# Nanobody design against a bacterial four helix bundle protein

Target: MSEAKLDVIVKAINLMEYTMTITSNRKRYPVKHLTLVKRIQNRCMDIYEYLLDANRLKLDTSKSERQELQTKAISCCDKLSCYVELSMKLNLIGSDTVGYWQKQINDVKYMSIAWRSKDKER

Starting nanobody (both chains numbered sequentially): EVQLVESGGGLVQAGGSLRLSCAASGSISSIWITGWYRQAPGKQRVVVASIAGTGSTVYSNSVKGRFTISRDNAKNTVYLQMNSLKPEDTAVYYCWLITRSFKLYWGQGTQVTVSS

All structures here were modelled, and every effect on binding is a prediction rather than a measurement.

## Round 1: S56N and V58E

In the nanobody's CDR2, Ser56 lay against target Leu52, and Val58 against target Ile9 and Ile13. Predicted binding was weaker with both changed, and the complex had no reliable model. Glutamate may have been costly because it brought a charge to a hydrophobic patch.

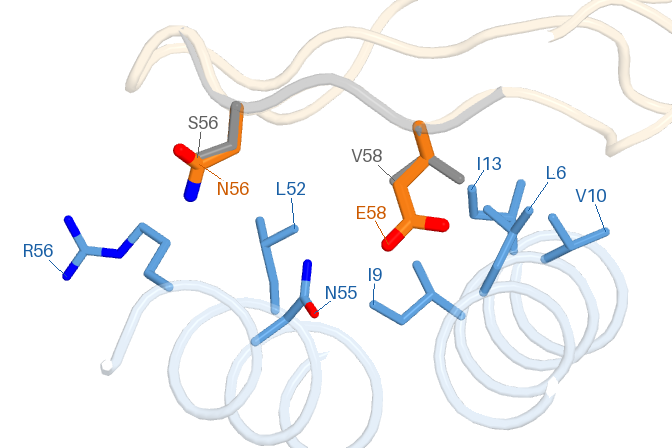
V58E and S56N overlaid on the parent's pose near target Ile9, Ile13 and Leu52, with old side chains gray, new ones orange and target residues blue. Only one of the repeated predictions is pictured each time, with dashes for its possible hydrogen bonds; the text goes by what most predictions agree on, which may be fewer bonds.

## Round 2: I33W and A52V

Ile33 in CDR1 packed against target Met16 and Tyr48, while Ala52 in CDR2 only grazed that tyrosine. The pair was predicted to be damaging. Its placement was uncertain, though two larger side chains could have crowded the same spot.

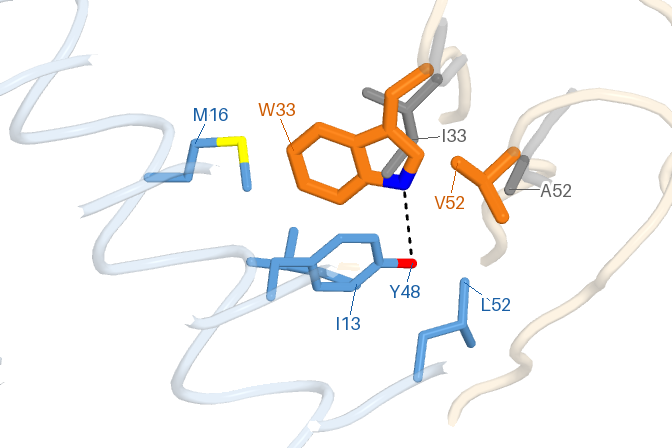
I33W and A52V with target Ile13, Met16, Tyr48 and Leu52.

## Round 3: S56N

This time the nanobody's Ser56, touching target Leu52, changed alone. Predicted affinity stayed about level, so the parent was kept. Asn56 still met Leu52, while nanobody Ile33 reached target Ile13 and framework Arg45 formed a salt bridge with target Glu17. This pointed to V58E as the likely problem in round 1.

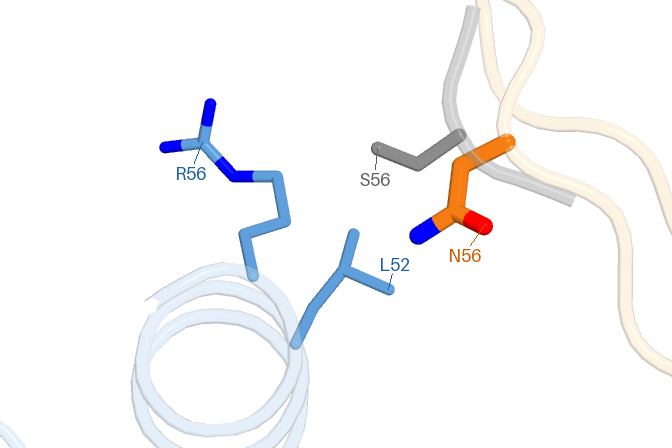
S56N beside target Leu52 and Arg56.

## Round 4: I33M

Methionine replaced the CDR1 isoleucine resting on target Met16 and Tyr48. By the model, this variant was less likely to bind, and its position was unresolved. Hydrophobicity alone seemed insufficient here; a branched side chain may have fitted better.

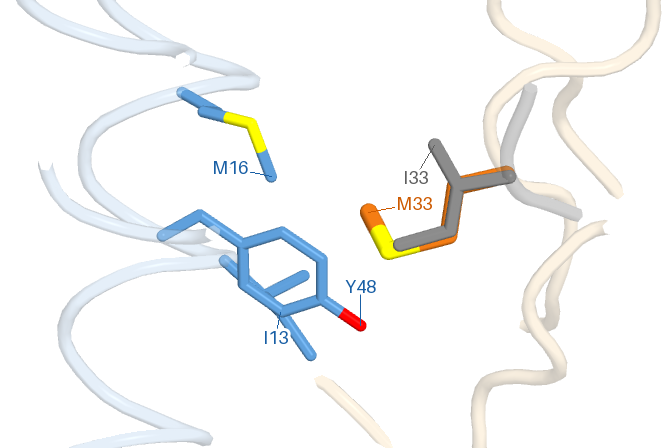
I33M with target Ile13, Met16 and Tyr48.

## Round 5: S56K and F102W

Ser56 in CDR2 contacted target Leu52, and Phe102 in CDR3 covered target Met20 and Met45. Predicted affinity decreased. Without a dependable structure, neither the added charge nor the larger ring could be singled out.

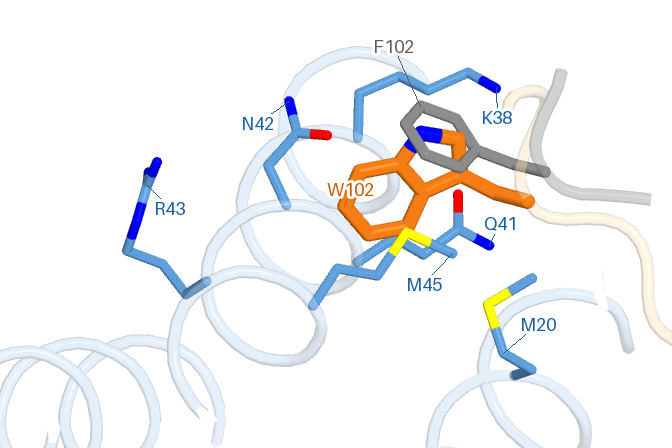
F102W on the parent's pose near target Met20, Asn42 and Met45.

## Round 6: V58L, W96R and L104T

The nanobody's Val58 met target Ile9 and Ile13, its Trp96 also met Ile13, and its Leu104 brushed target Met20 and Thr21. Together the changes were predicted to be damaging and left the docking uncertain. Arginine beside the nonpolar Ile13 was one plausible cause.

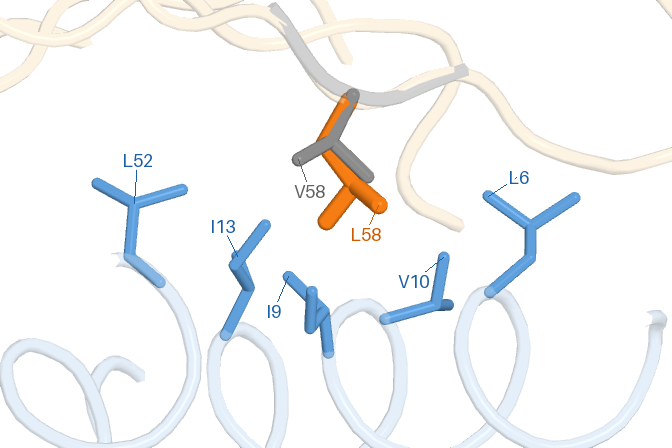
V58L on the parent's pose near target Leu6, Ile9 and Ile13.

## Round 7: I33S, S50T and F102L

Nanobody Ile33 touched target Met16 and Tyr48, Ser50 in CDR2 skimmed target Ile13 and Tyr48, and Phe102 in CDR3 lay on target Met20 and Met45. The model judged binding less likely and found no convincing arrangement. Serine at position 33 may have given up needed hydrophobic packing.

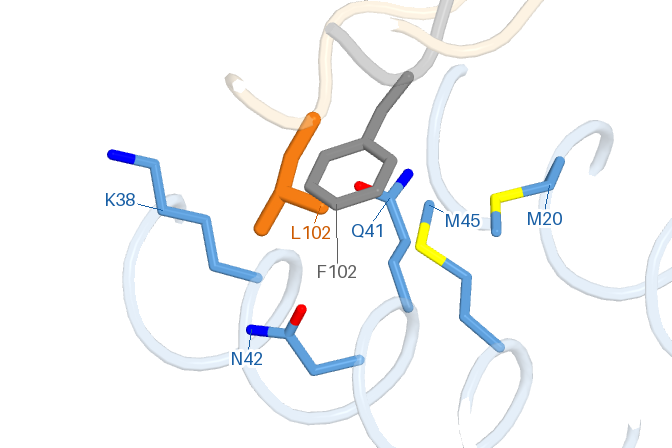
F102L with target Met20, Asn42 and Met45.

## Round 8: W32F and I98R

Trp32 in CDR1 spanned target Met16, Met45, Tyr48 and Glu49, hydrogen bonding to the glutamate, and Ile98 in CDR3 touched Met16. Predicted binding weakened, with no trustworthy complex. Phenylalanine could not donate that bond and arginine placed a charge by methionine, so either might have contributed.

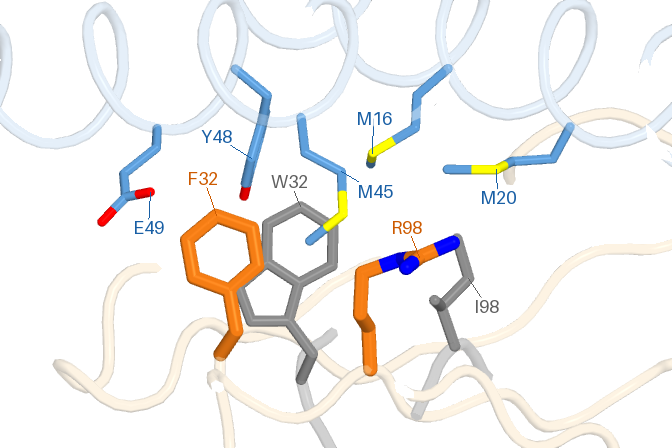
W32F and I98R with target Met16, Met45, Tyr48 and Glu49.

## Round 9: I33L, V58W and F102Y

The nanobody's Ile33, Val58 and Phe102 contacted, respectively, target Met16 and Tyr48, Ile9 and Ile13, and Met20 and Met45. This combination lowered predicted affinity. No pose was well supported; tryptophan may have been too bulky for the valine's site, but it was not tested alone.

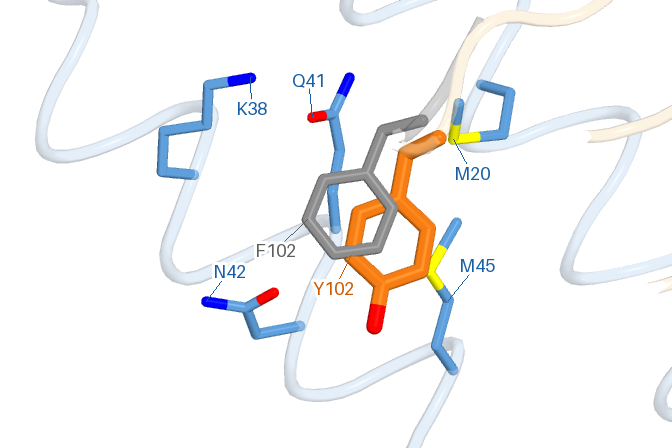
F102Y on the parent's pose near target Met20, Asn42 and Met45.

## Round 10: I33V and S50E

Ile33 in CDR1 sat on target Met16 and Tyr48, and Ser50 in CDR2 lightly touched target Ile13 and Tyr48. The variant was less likely to bind, by the model, and could not be placed reliably. Shortening one side chain or charging the other could each have disturbed this largely nonpolar area.

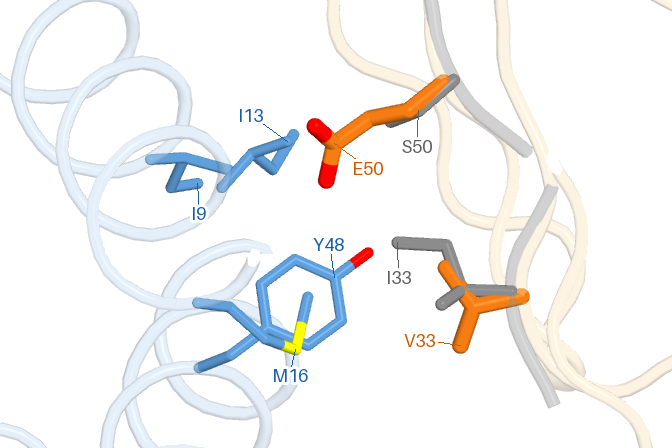
I33V and S50E on the parent's pose near target Ile13, Met16 and Tyr48.

## Round 11: S50G

Glycine replaced the nanobody serine at the edge of target Ile13 and Tyr48. The change was predicted to be damaging, and the binding mode became unclear. Such faint contacts did not explain the loss, though glycine might have loosened the backbone.

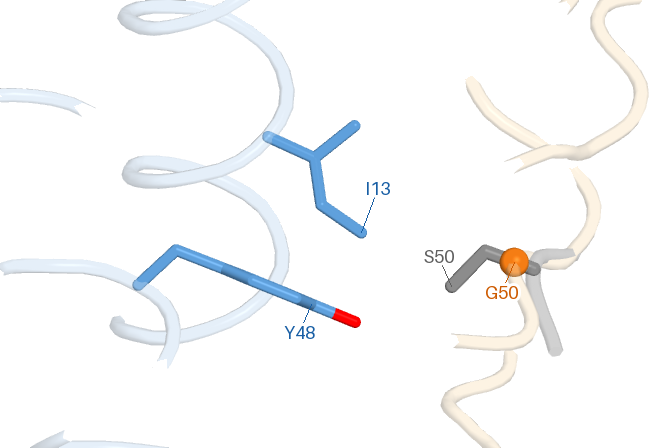
S50G beside target Ile13 and Tyr48.

## Round 12: Y59I

Tyr59 in CDR2 had only a glancing contact with target Val10. Isoleucine was predicted to be tolerated, without improving on the parent. It grazed target Leu6 instead, suggesting a peripheral position.

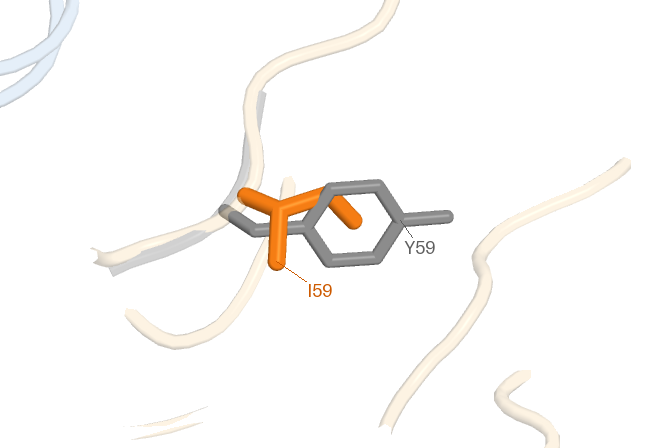
Y59I, with no target residue close enough to draw.

## Round 13: Y59T

The same nanobody tyrosine, just reaching target Val10, became threonine. Predicted binding was about unchanged, although the pose was uncertain. The ring appeared dispensable, and the starting design remained the parent.

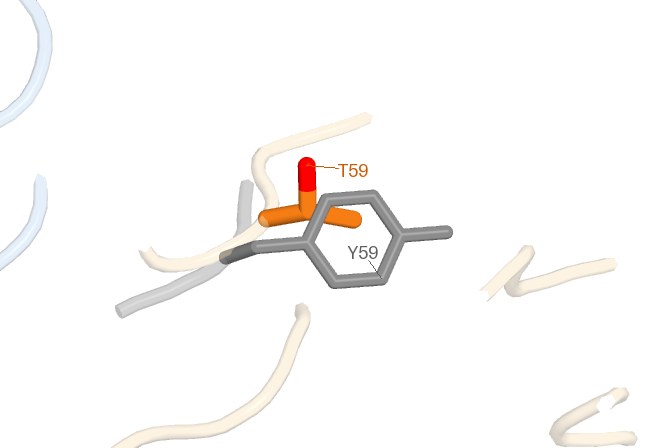
Y59T, with no target residue near enough to show.

## Round 14: I33L, F102R and L104F

Ile33 in CDR1 met target Met16 and Tyr48. In CDR3, Phe102 covered target Met20 and Met45, while Leu104 hardly reached target Met20 and Thr21. Predicted affinity increased greatly, and this variant became the parent.

Leu33 packed against target Tyr48, Arg102 hydrogen bonded to target Asn42 while retaining Met45, and Phe104 settled onto target Met20 and Thr21. In the framework, Gln44 gained contact with target Tyr100, Arg45 formed a salt bridge with target Glu17, and Val47 made a backbone hydrogen bond with target Asn14; Trp106 left Glu17. Arginine's long stem and polar tip probably suited its mixed surroundings, and the new ring may have taken over covering Met20. No change was isolated, so the credit was shared.

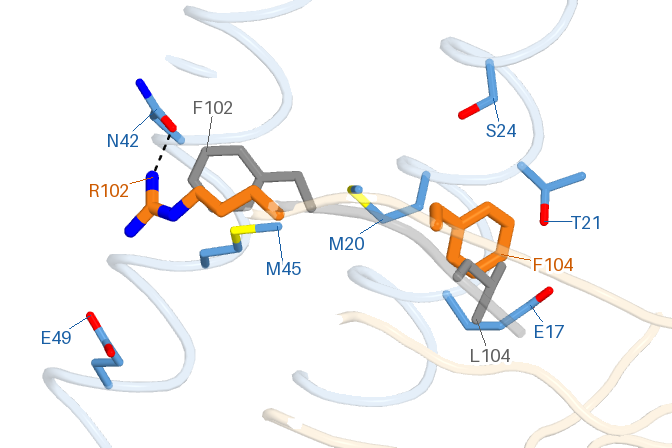
F102R and L104F with target Met20, Thr21, Asn42 and Met45.

## Round 15: F104M

Methionine replaced the new CDR3 phenylalanine lying on target Met20 and Thr21. Predicted binding was weaker. Met104 contacted target Glu17 and Met20, leaving Thr21 to nanobody Trp106. A flat, rigid ring probably covered this helix surface better than a flexible chain.

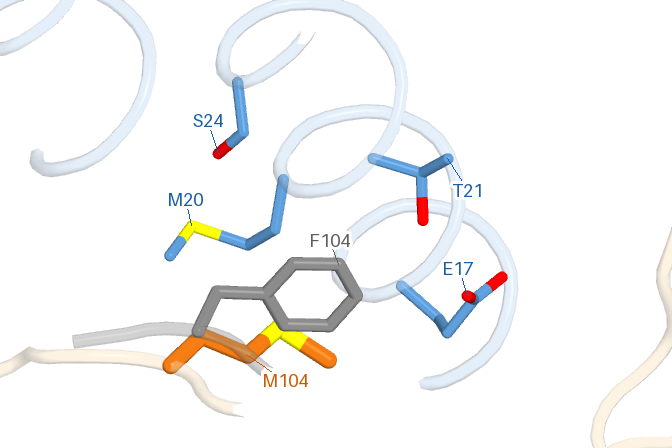
F104M with target Glu17, Met20, Thr21 and Ser24.

## Round 16: R100E

Arg100 in CDR3 had no consistent contact with the target. Reversing its charge was predicted to be advantageous, and the change was carried forward. Glu100 made no lasting contact either, so direct interactions did not explain the gain.

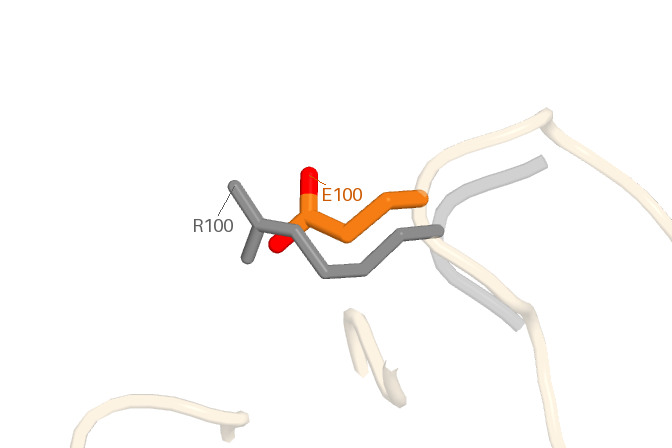
R100E, with no target residue within drawing range.

## Round 17: L33P and S56R

The parent's Leu33 rested on target Tyr48, and its Ser56 just brushed target Arg56. By the model, the variant was far less likely to bind, with no credible pose. Proline could have distorted CDR1, and the added arginine could have been repelled by the target's own.

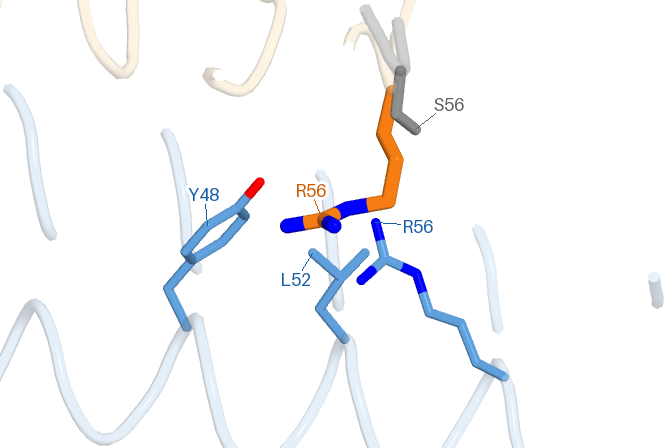
S56R on the parent's pose near target Tyr48, Leu52 and Arg56.

## Round 18: W32Y and S56I

The parent's Trp32 packed against target Met16, Met45, Tyr48 and Glu49, by now without its hydrogen bond, and its Ser56 grazed target Arg56. Predicted binding grew stronger, making this the next parent.

Tyr32 kept that packing and hydrogen bonded to Glu49, while Ile56 packed against target Leu52. Nanobody Leu33 gained target Ile13 and Met16, nanobody Lys64 gained target Leu6, and framework Trp106 lost target Ser24. A well-placed hydroxyl and a better hydrophobic match were both plausible reasons, and the round could not separate them.

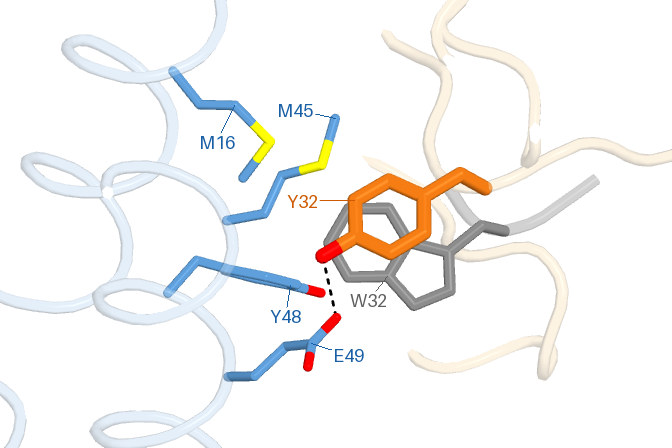
W32Y with target Met16, Met45, Tyr48 and Glu49.

## Round 19: V58I

Val58 in CDR2 still lay on target Ile9 and Ile13. Isoleucine left predicted affinity essentially unchanged, and the parent stayed. Ile58 also reached target Leu6, but nanobody Gln44 lost a hydrogen bond to target Tyr100, perhaps offsetting the extra packing.

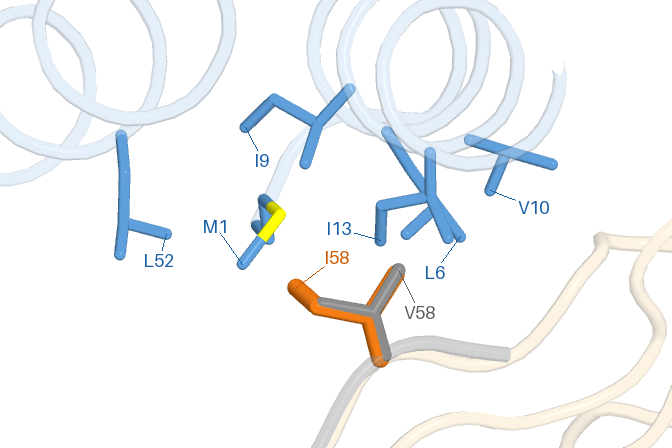
V58I with target Leu6, Ile9 and Ile13.

## Final design

The best design came from round 18 and carried W32Y, I33L, S56I, R100E, F102R and L104F. Its interface was modelled with confidence, and its predicted binding was far stronger than that of the starting nanobody.

Final sequence: EVQLVESGGGLVQAGGSLRLSCAASGSISSIYLTGWYRQAPGKQRVVVASIAGTGITVYSNSVKGRFTISRDNAKNTVYLQMNSLKPEDTAVYYCWLITESRKFYWGQGTQVTVSS

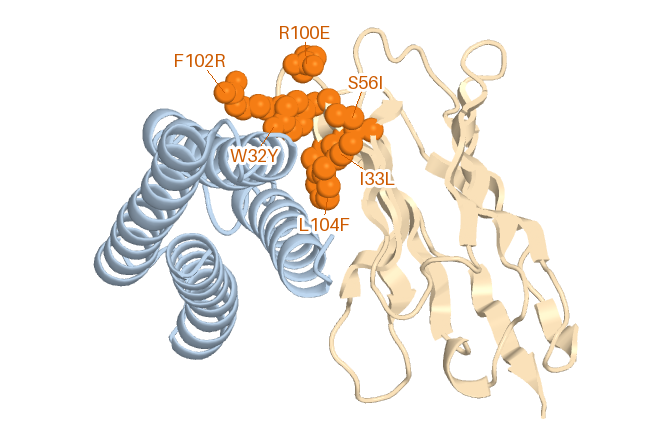
The final complex, with the target pale blue, the nanobody pale orange and changed side chains as orange spheres.

## What this target wants from a binder

The predictions favored hydrophobic coverage of target Ile9, Ile13, Met16, Met20, Met45, Tyr48 and Leu52. On the nanobody, that meant branched nonpolar residues at positions 33, 56, 58 and 98, tryptophan at 96, and a ring at 104, where phenylalanine outperformed methionine.

Around this patch, the favored design paired polar groups: nanobody Tyr32 with target Glu49, nanobody Arg102 with target Asn42, and framework Arg45, Asn61 and Gln44 with target Glu17, Asp7 and Tyr100, respectively. Glutamate was preferred to arginine at nanobody position 100, while position 59 tolerated smaller residues.

The predictions argued against methionine at nanobody position 33 and glycine at 50. Charges at 50, 56, 58, 96 or 98, tryptophan at 33 or 58, and proline at 33 also looked best avoided, although these were tested only alongside other changes.